Researcher: The target is squamosa promoter-binding protein 15 from Catenulispora, or possibly one domain of it. The site combines a helix, neighbouring strands and nearby loops, and the binder is a 121-residue nanobody.

The target sequence: MSHLTDIMVSVGFPDQPTVEALSRWIDEEAPVRGVGGPVEGRWVGNLAETTGPRTQWGGGKAPGCVVFAGTLNHVDIGGLLAHIASVQWRAPEVLQVFVLDEYDTVFQVWMFQDGRLCPMIGPRAEPPARQA

The starting nanobody: QVQLVESGGGLVQAGGSLRLSCTASGYGITAPYMAWYRQAPGKERELVAAIVYGGNINYADSVKGRFTISRDNTKNTVSLQMDSLKPEDTAVYYCNAEIINVRLFAAGDFWGQGTQVTVSS

Predicted structure:
């Protein structure tokens, strides 16, 4: 039985090589749900770049970010996030990790705050202050 | 609720060895960062060794070559093997961990209560 989790990782341009390394780590070493470590023969998937030439408007400017995304099967989400948190990102302040487990309805967003990967709670129900 | 449970402290003669262990327990938790700090009487708390989920390690200069940090990611356990102990290693040793919990959508920084290590000459 599958158990799918959608992952998107958005990073600043200097972290192109860093997020590529993350995708390789996921492909080779991602922890399996219920086990907490990799399991030989249990491939969870990988992430692929979504901001490449196939998604650009066709001009010469580069996108402002690099986004890797994919759907992982039976990934240990906690272990995945712990690995991401332990990576030496060039620009951690702009890194965003989006997580949607198949039993959830909206993405969780995780970002670095004060050097730690933290949950980001969206805006609450209070409307913006009205201008005078 | 997250708890850090330490063990392994005690009294040992100079030149001896001790192994400290710390387990982070709680439902649905993972530890991106685990570390040992120590505080001797009259001194500031100092980092002894740290290890991240991905395996990178940092040691204080005063313990390099004598202490070895390791972790078990599946059990959220960090260990500190302390060899060639000296009287100046006498301190309270504290386990520290950064913890995330995906199910609760939460993160935090936690400390153990400390374990005394005493090295006699």
């Amino acid at each position: 039985m599958s158990h799918l989790t959608d992952i998107m990782v958005s990073v600043g341009f200097p972290d192109q090589p860093t997020v590529e390394a993350l995708s390789r780590w996921i492909d080779e070493e991602a922890p399996v749900r219920g086990v907490g470590g990799p399991v030989e023969g249990r491939w969870v998937g990988n992430l692929a770049e979504t901001t490449g030439p196939r998604t650009q408007w066709g001009g010469g400017k580069a996108p402002g970010c690099v986004v890797f995304a994919g759907t992982l099967n039976h990934v240990d989400i906690g272990g995945l996030l712990a690995h991401i948190a332990s990576v030496q990102w060039r620009a951690p302040e702009v890194l965003q990790v989006f997580v949607l487990d198949e039993y959830d309805t909206v993405f969780q967003v995780w970002m670095f705050q004060d050097g730690r990967l933290c949950p980001m709670i969206g805006p609450r129900a209070e409307p913006p202050a009205r201008q005078a | 609720q997250v708890q850090l449970v330490e063990s392994g402290g005690g009294l040992v003669q100079a030149g001896g060895s001790l192994r400290l262990s710390c387990t982070a327990s709680g439902y649905g938790i993972t530890a991106p960062y685990m570390a040992w700090y120590r505080q001797a009487p009259g001194k500031e708390r100092e980092l002894v060794a740290a290890i991240v989920y991905g395996g990178n390690i940092n040691y204080a200069d005063s313990v390099k070559g004598r202490f070895t940090i390791s972790r078990d990611n599946t059990k959220n356990t960090v260990s500190l093997q302390m060899d060639s102990l000296k009287p100046e290693d006498t301190a309270v040793y504290y386990c520290n961990a950064e913890i995330i919990n995906v199910r609760l959508f939460a993160a935090g920084d936690f400390w153990g209560q400390g374990t005394q290590v005493t090295v006699s000459s």

Modeller: All structures here are computed, and effects on binding are inferred from those models rather than measured. Numbering is sequential along each chain, not by an antibody scheme.

The binder's CDR1 and CDR2 loops lie along the target helix spanning Ile77 to Ser86. CDR3 touches that helix too, and reaches the strands around target Trp110 and Arg116. Each step changes one binder residue in the parent sequence, meaning the best design so far.

Researcher: Binder Val102, in CDR3, rests against target Ile77, and its backbone hydrogen-bonds to target Gln108. Is the p.Val102Ile variant predicted to bind more tightly than the parent sequence?

Modeller: No, less tightly. Ile102 touches target Ile77 and Gly78, but the bond to Gln108 disappears, and binder Phe105 leaves target Val109. The extra carbon may displace the loop, a cost that new contacts elsewhere apparently fail to repay.

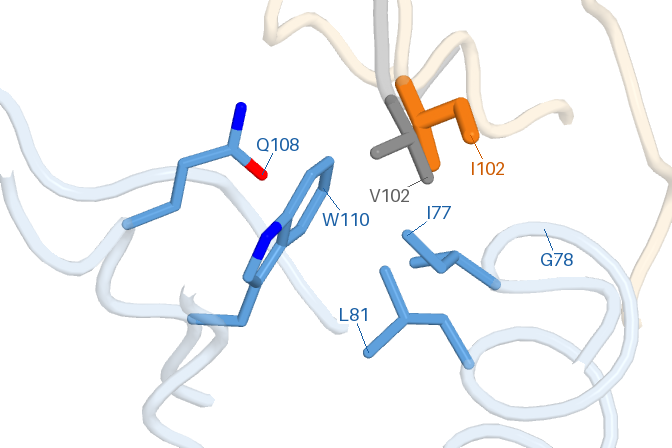
The p.Val102Ile change, with the old side chain gray, the new one orange, and target residues including Ile77, Gly78 and Gln108 blue. Dashes in these pictures mark polar contacts in a single prediction; the description keeps to bonds found in a majority of the models.

Researcher: Binder Thr30, in CDR1, sits against target Gly78. Does p.Thr30Leu gain or lose affinity?

Modeller: It loses a great deal of predicted affinity. No reliable binding arrangement emerges, so the new contacts are unknown. Leucine may be too long for a position this close to the helix.

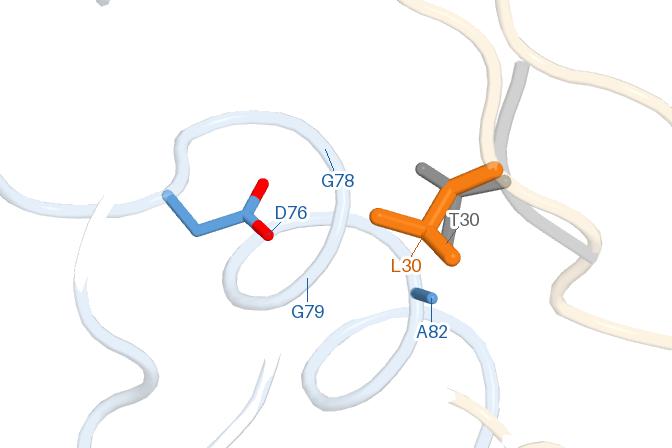
The p.Thr30Leu change beside target Asp76, Gly78, Gly79 and Ala82.

Researcher: Next door, binder Ala31 only grazes target Ala82. Rate p.Ala31Arg for its effect on binding.

Modeller: Very harmful, by prediction. The variant cannot be placed on the target with confidence. Perhaps there is no room for a long, charged side chain, since a light contact need not mean open space.

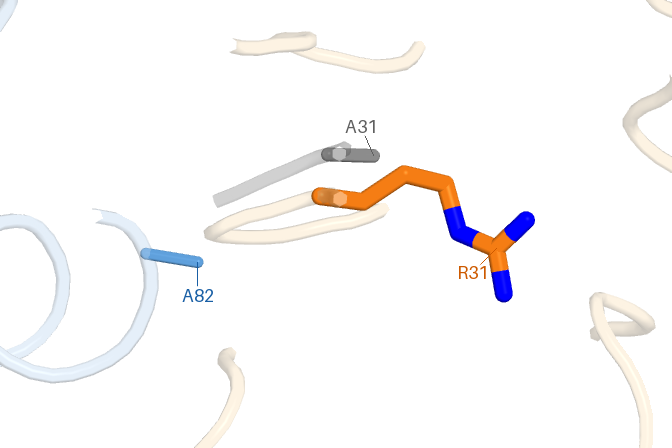
The p.Ala31Arg change with target Ala82.

Researcher: In CDR2, binder Val52 leans on target Ser86. Is binding stronger or weaker with p.Val52Thr?

Modeller: Stronger in the model, so this becomes the parent sequence. Thr52 only brushes Ser86, while binder Asn56 gains a hydrogen bond to that serine's backbone. Threonine keeps valine's shape but swaps a methyl for a hydroxyl, which may suit this polar end of the helix.

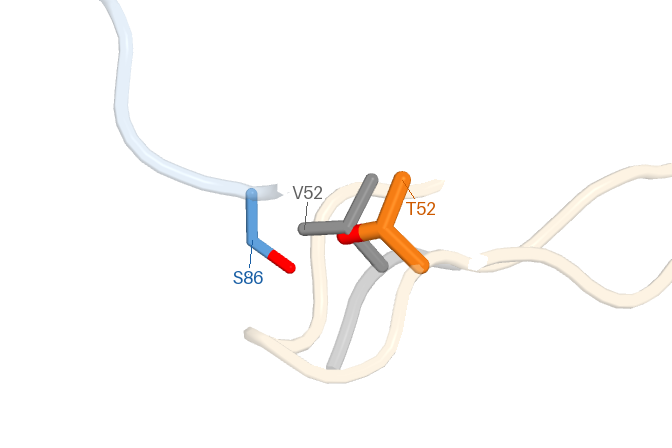
The p.Val52Thr change next to target Ser86.

Researcher: Back to binder Thr30 and its contact with target Gly78. Does p.Thr30Glu sacrifice binding strength?

Modeller: Yes, much of the predicted strength is sacrificed. Glu30 touches target Gly78 and Gly79 but brings its negative charge near target Asp76. Repulsion probably contributes, though leucine's poor showing suggests that length matters too.

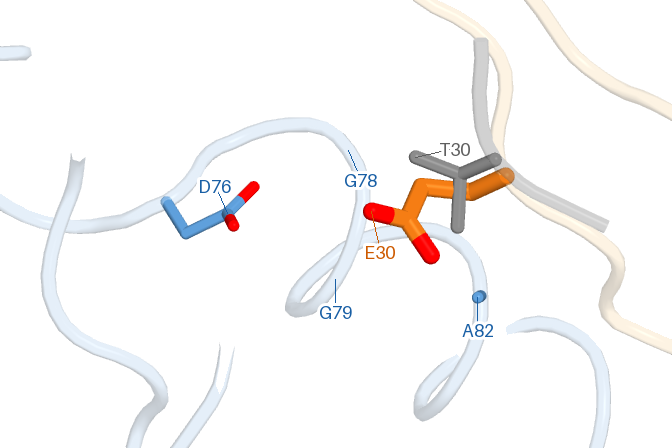
The p.Thr30Glu change near target Asp76, Gly78 and Gly79.

Researcher: Binder Tyr53, in CDR2, lies across target Gly79, Ala82 and His83. How does p.Tyr53Asp alter the interaction?

Modeller: The predicted interaction is greatly diminished, and the binder's placement becomes uncertain. Glycine and alanine leave a flat patch on a helix that a ring can cover, and a short, charged aspartate is probably a poor substitute.

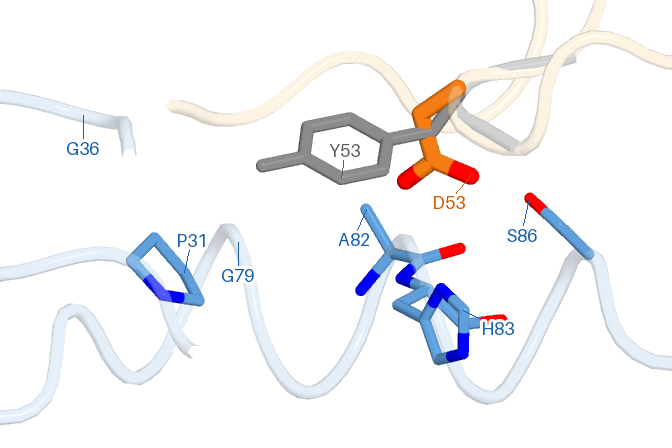
The p.Tyr53Asp variant laid onto the parent sequence's pose, with target residues including Gly79, Ala82 and His83.

Researcher: Binder Thr52 makes only light contact with target Ser86. Does p.Thr52Gln bind more tightly than the parent sequence?

Modeller: No, it is expected to bind about as tightly, so Thr52 stays. Gln52 settles against Ser86, and the hydrogen bond from binder Asn56 is lost. That bond therefore seems dispensable, and polarity, which threonine and glutamine share, may better explain the advantage over valine.

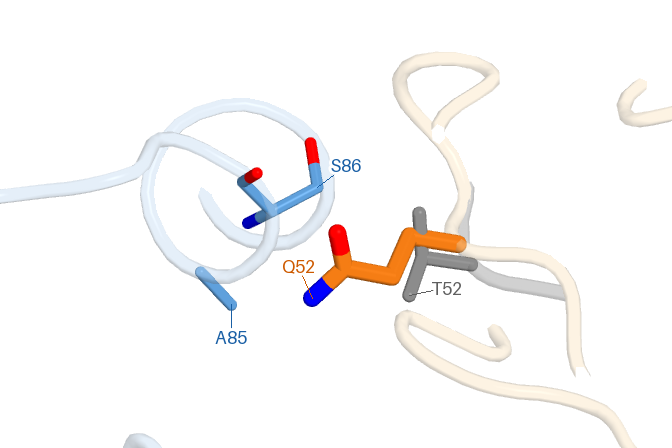
The p.Thr52Gln change with target Ala85 and Ser86.

Researcher: Binder Glu98, in CDR3, lies against target Arg116. Tell me whether p.Glu98Tyr gains or loses affinity.

Modeller: It gains predicted affinity, and Tyr98 joins Thr52 in the parent sequence. The tyrosine rests on Arg116 and hydrogen-bonds to the backbone of target Leu117, while binder Asp109 forms a salt bridge with Arg116. The arginine plausibly benefits from having both a broad ring to lie against and an acidic partner.

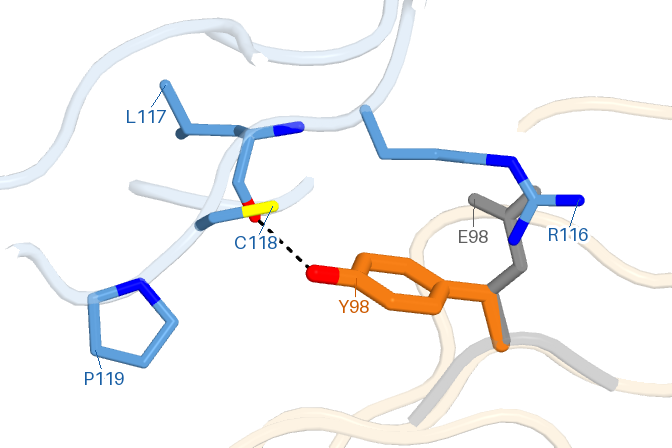
The p.Glu98Tyr change beside target Arg116, Leu117, Cys118 and Pro119.

Researcher: Binder Tyr33, in CDR1, just reaches target Arg116. How would you rate p.Tyr33Gln?

Modeller: Neutral for predicted binding, most likely, and it is not kept. Gln33 has no consistent contact with the target, which suggests that the original touch contributes little.

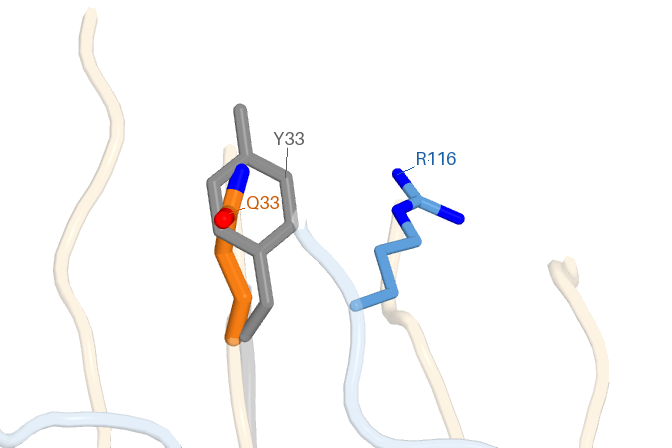
The p.Tyr33Gln change with target Arg116.

Researcher: At the same binder tyrosine, on the fringe of target Arg116, p.Tyr33Phe removes only the hydroxyl. Stronger or weaker?

Modeller: Neither; computed binding is about equal, and Tyr33 stays. Phe33 also finds no lasting contact, so neither the hydroxyl nor the ring appears important here.

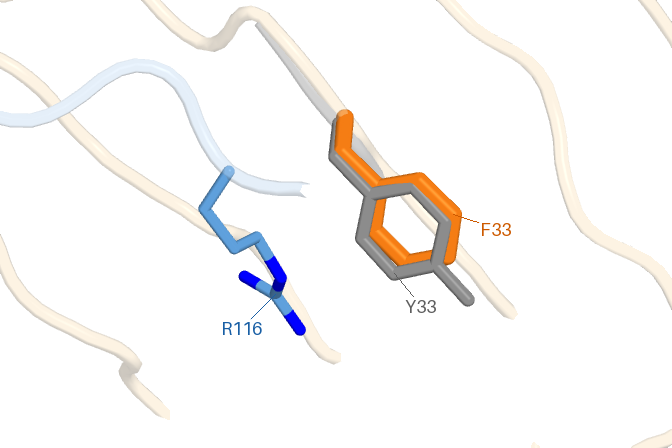
The p.Tyr33Phe change with target Arg116.

Researcher: Binder Tyr98 rests on target Arg116 and bonds to the backbone of target Leu117. Does p.Tyr98Arg sacrifice binding strength?

Modeller: Yes, modelled strength is sacrificed. Arg98 keeps both contacts but sets a positive charge beside the target's arginine. Repulsion between them is the likely cost.

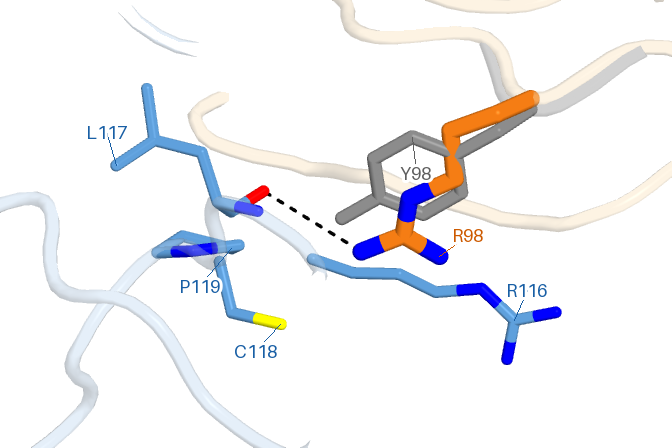
The p.Tyr98Arg change alongside target Arg116 and Leu117.

Researcher: With p.Tyr98Phe, the binder's ring on target Arg116 has no hydroxyl to offer target Leu117. State how that alters the interaction.

Modeller: It leaves the predicted strength essentially unaltered, and Tyr98 is retained. Phe98 lacks the hydrogen bond but touches target Arg116 and Cys118. Across glutamate, arginine, tyrosine and phenylalanine, an uncharged aromatic ring looks like the useful feature.

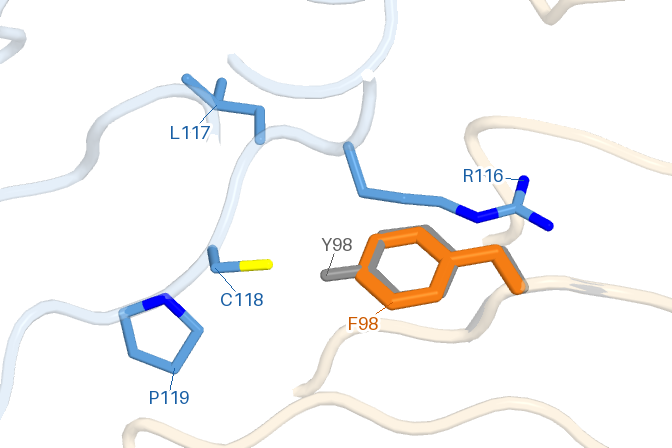
The p.Tyr98Phe change near target Arg116, Leu117 and Cys118.

Researcher: Binder Gly54, in CDR2, hydrogen-bonds through its backbone to target Ser86. Does p.Gly54Ala bind more tightly than the parent sequence?

Modeller: No, about as tightly in the prediction, so it is not adopted. Ala54 keeps the backbone bond, and its methyl seems to fit without adding anything.

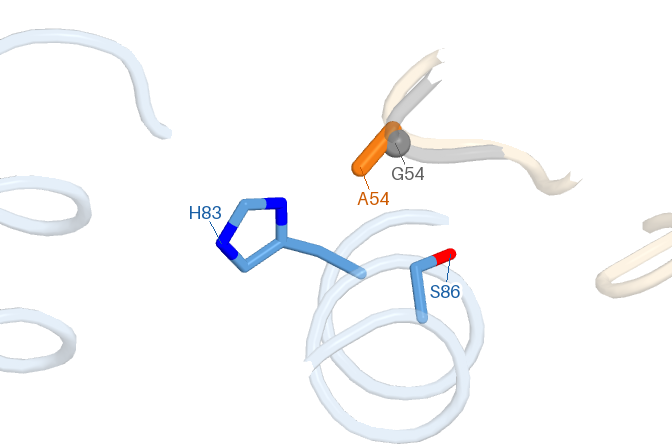
The p.Gly54Ala change with target His83 and Ser86.

Researcher: Take that same binder glycine, bonded to target Ser86. Does p.Gly54Ser gain or lose affinity?

Modeller: Neither; expected affinity is about unchanged, and Gly54 stays. Ser54 keeps the backbone bond and adds a hydrogen bond to target His83. The new bond may merely replace bonds to water, leaving little net benefit.

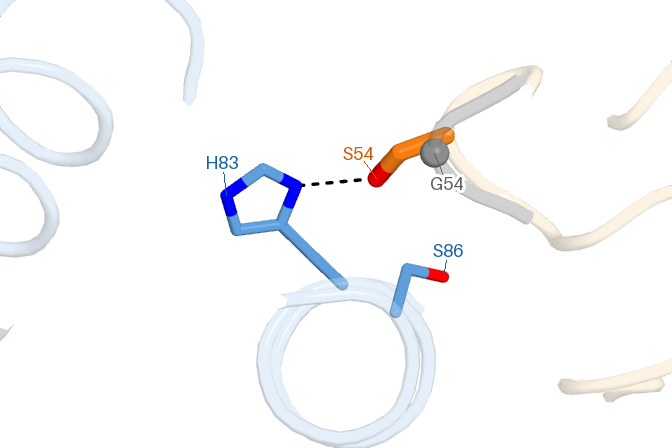
The p.Gly54Ser change beside target His83 and Ser86.

Researcher: Binder Ala106, in CDR3, skims target Trp110 and Pro119. Rate p.Ala106Gly.

Modeller: Most likely neutral, according to the model, so the alanine remains. Gly106 makes the same faint contacts, suggesting that the methyl does little at the interface.

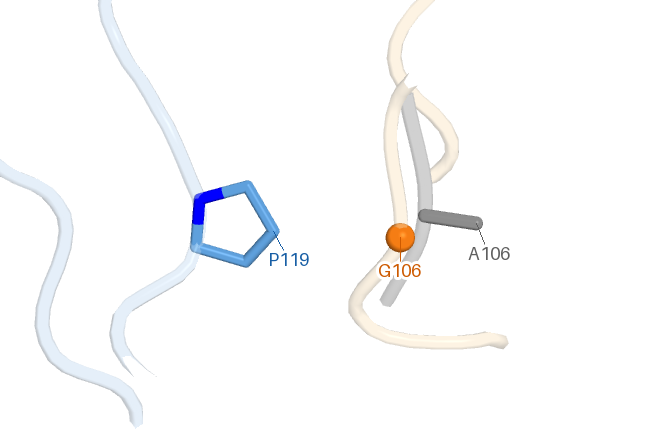
The p.Ala106Gly change near target Pro119.

Researcher: Binder Tyr53 covers target Gly79, Ala82 and His83, and in this parent sequence its backbone also bonds to target Ser86. Pick the word for p.Tyr53Val: stronger or weaker?

Modeller: Weaker, and by a large predicted margin. Of those contacts, Val53 keeps only Ala82. Binder Tyr33 gains hydrogen bonds to the backbones of target Ala85 and Gly115, but they do not compensate. Since both aspartate and valine fare badly, the ring's broad coverage probably matters more than simply being nonpolar.

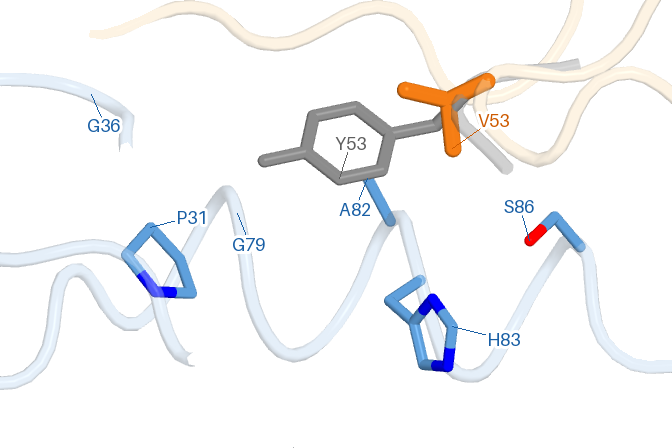
The p.Tyr53Val change with target residues including Gly79, Ala82, His83 and Ser86.

Researcher: Binder Ala107, in CDR3, sits on target Pro119. Does p.Ala107Gly sacrifice binding strength?

Modeller: No, computed strength is about preserved, and the parent sequence stands. Gly107 only grazes the proline, so the closer contact appears to be a minor one.

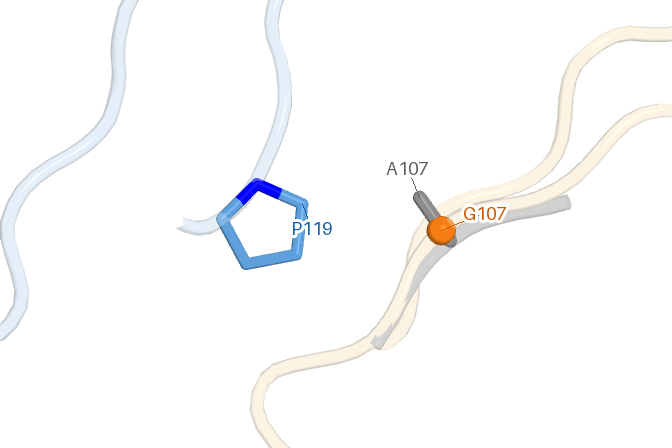
The p.Ala107Gly change with target Pro119.

Researcher: Binder Phe105, also in CDR3, nestles among target Gln108, Val109, Trp110, Pro119, Met120 and Ile121. How does p.Phe105Leu alter the interaction?

Modeller: Its predicted strength is roughly unaltered, and Phe105 stays. Leu105 gives up Val109 and Met120 but keeps the other target contacts. A sizeable aliphatic side chain seems able to serve this largely hydrophobic patch about as well as a ring.

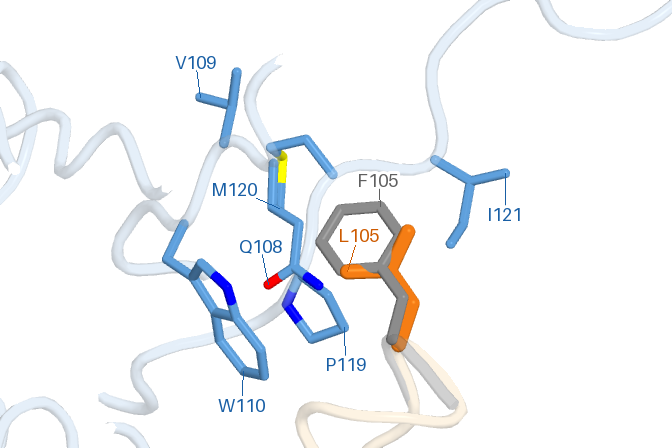
The p.Phe105Leu change among target Gln108, Val109, Trp110, Pro119, Met120 and Ile121.

Researcher: Which design is best overall?

Modeller: The one carrying p.Val52Thr and p.Glu98Tyr. It is predicted to bind far better than the starting nanobody, and its interface is modelled with confidence.

Its sequence: QVQLVESGGGLVQAGGSLRLSCTASGYGITAPYMAWYRQAPGKERELVAAITYGGNINYADSVKGRFTISRDNTKNTVSLQMDSLKPEDTAVYYCNAYIINVRLFAAGDFWGQGTQVTVSS

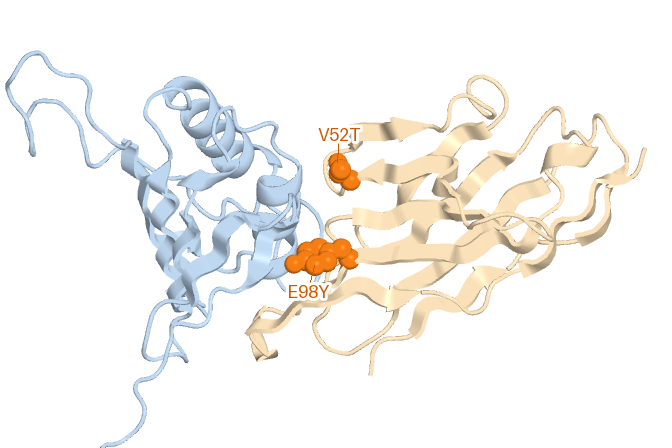
The whole final complex, with the target pale blue, the binder pale orange, and the changed side chains, Thr52 and Tyr98, as orange spheres.

Researcher: What does this target want from a binder?

Modeller: Along the target helix, the predictions favor a broad ring at binder position 53, where tyrosine covers target Gly79, Ala82 and His83. They also favor a neutral polar residue, threonine or glutamine, at binder position 52, and the small binder residues Thr30 and Ala31. Binder position 54 bonds to target Ser86 through its backbone and accepts glycine, alanine or serine.

In CDR3, they favor tyrosine or phenylalanine at position 98 against target Arg116, with binder Asp109 supplying the opposite charge. Valine is preferred at binder position 102, and phenylalanine or leucine suits position 105. Binder Ile100 lies against target Leu81 and Trp110, although no step tests it or Asp109 directly. Binder positions 33, 106 and 107 tolerate the changes tried, without gain.

The predictions argue against longer side chains at binder positions 30 and 31, extra bulk at 102, and losing the ring at 53. They also disfavor bringing like charges together, whether an acid near target Asp76 or a base near target Arg116.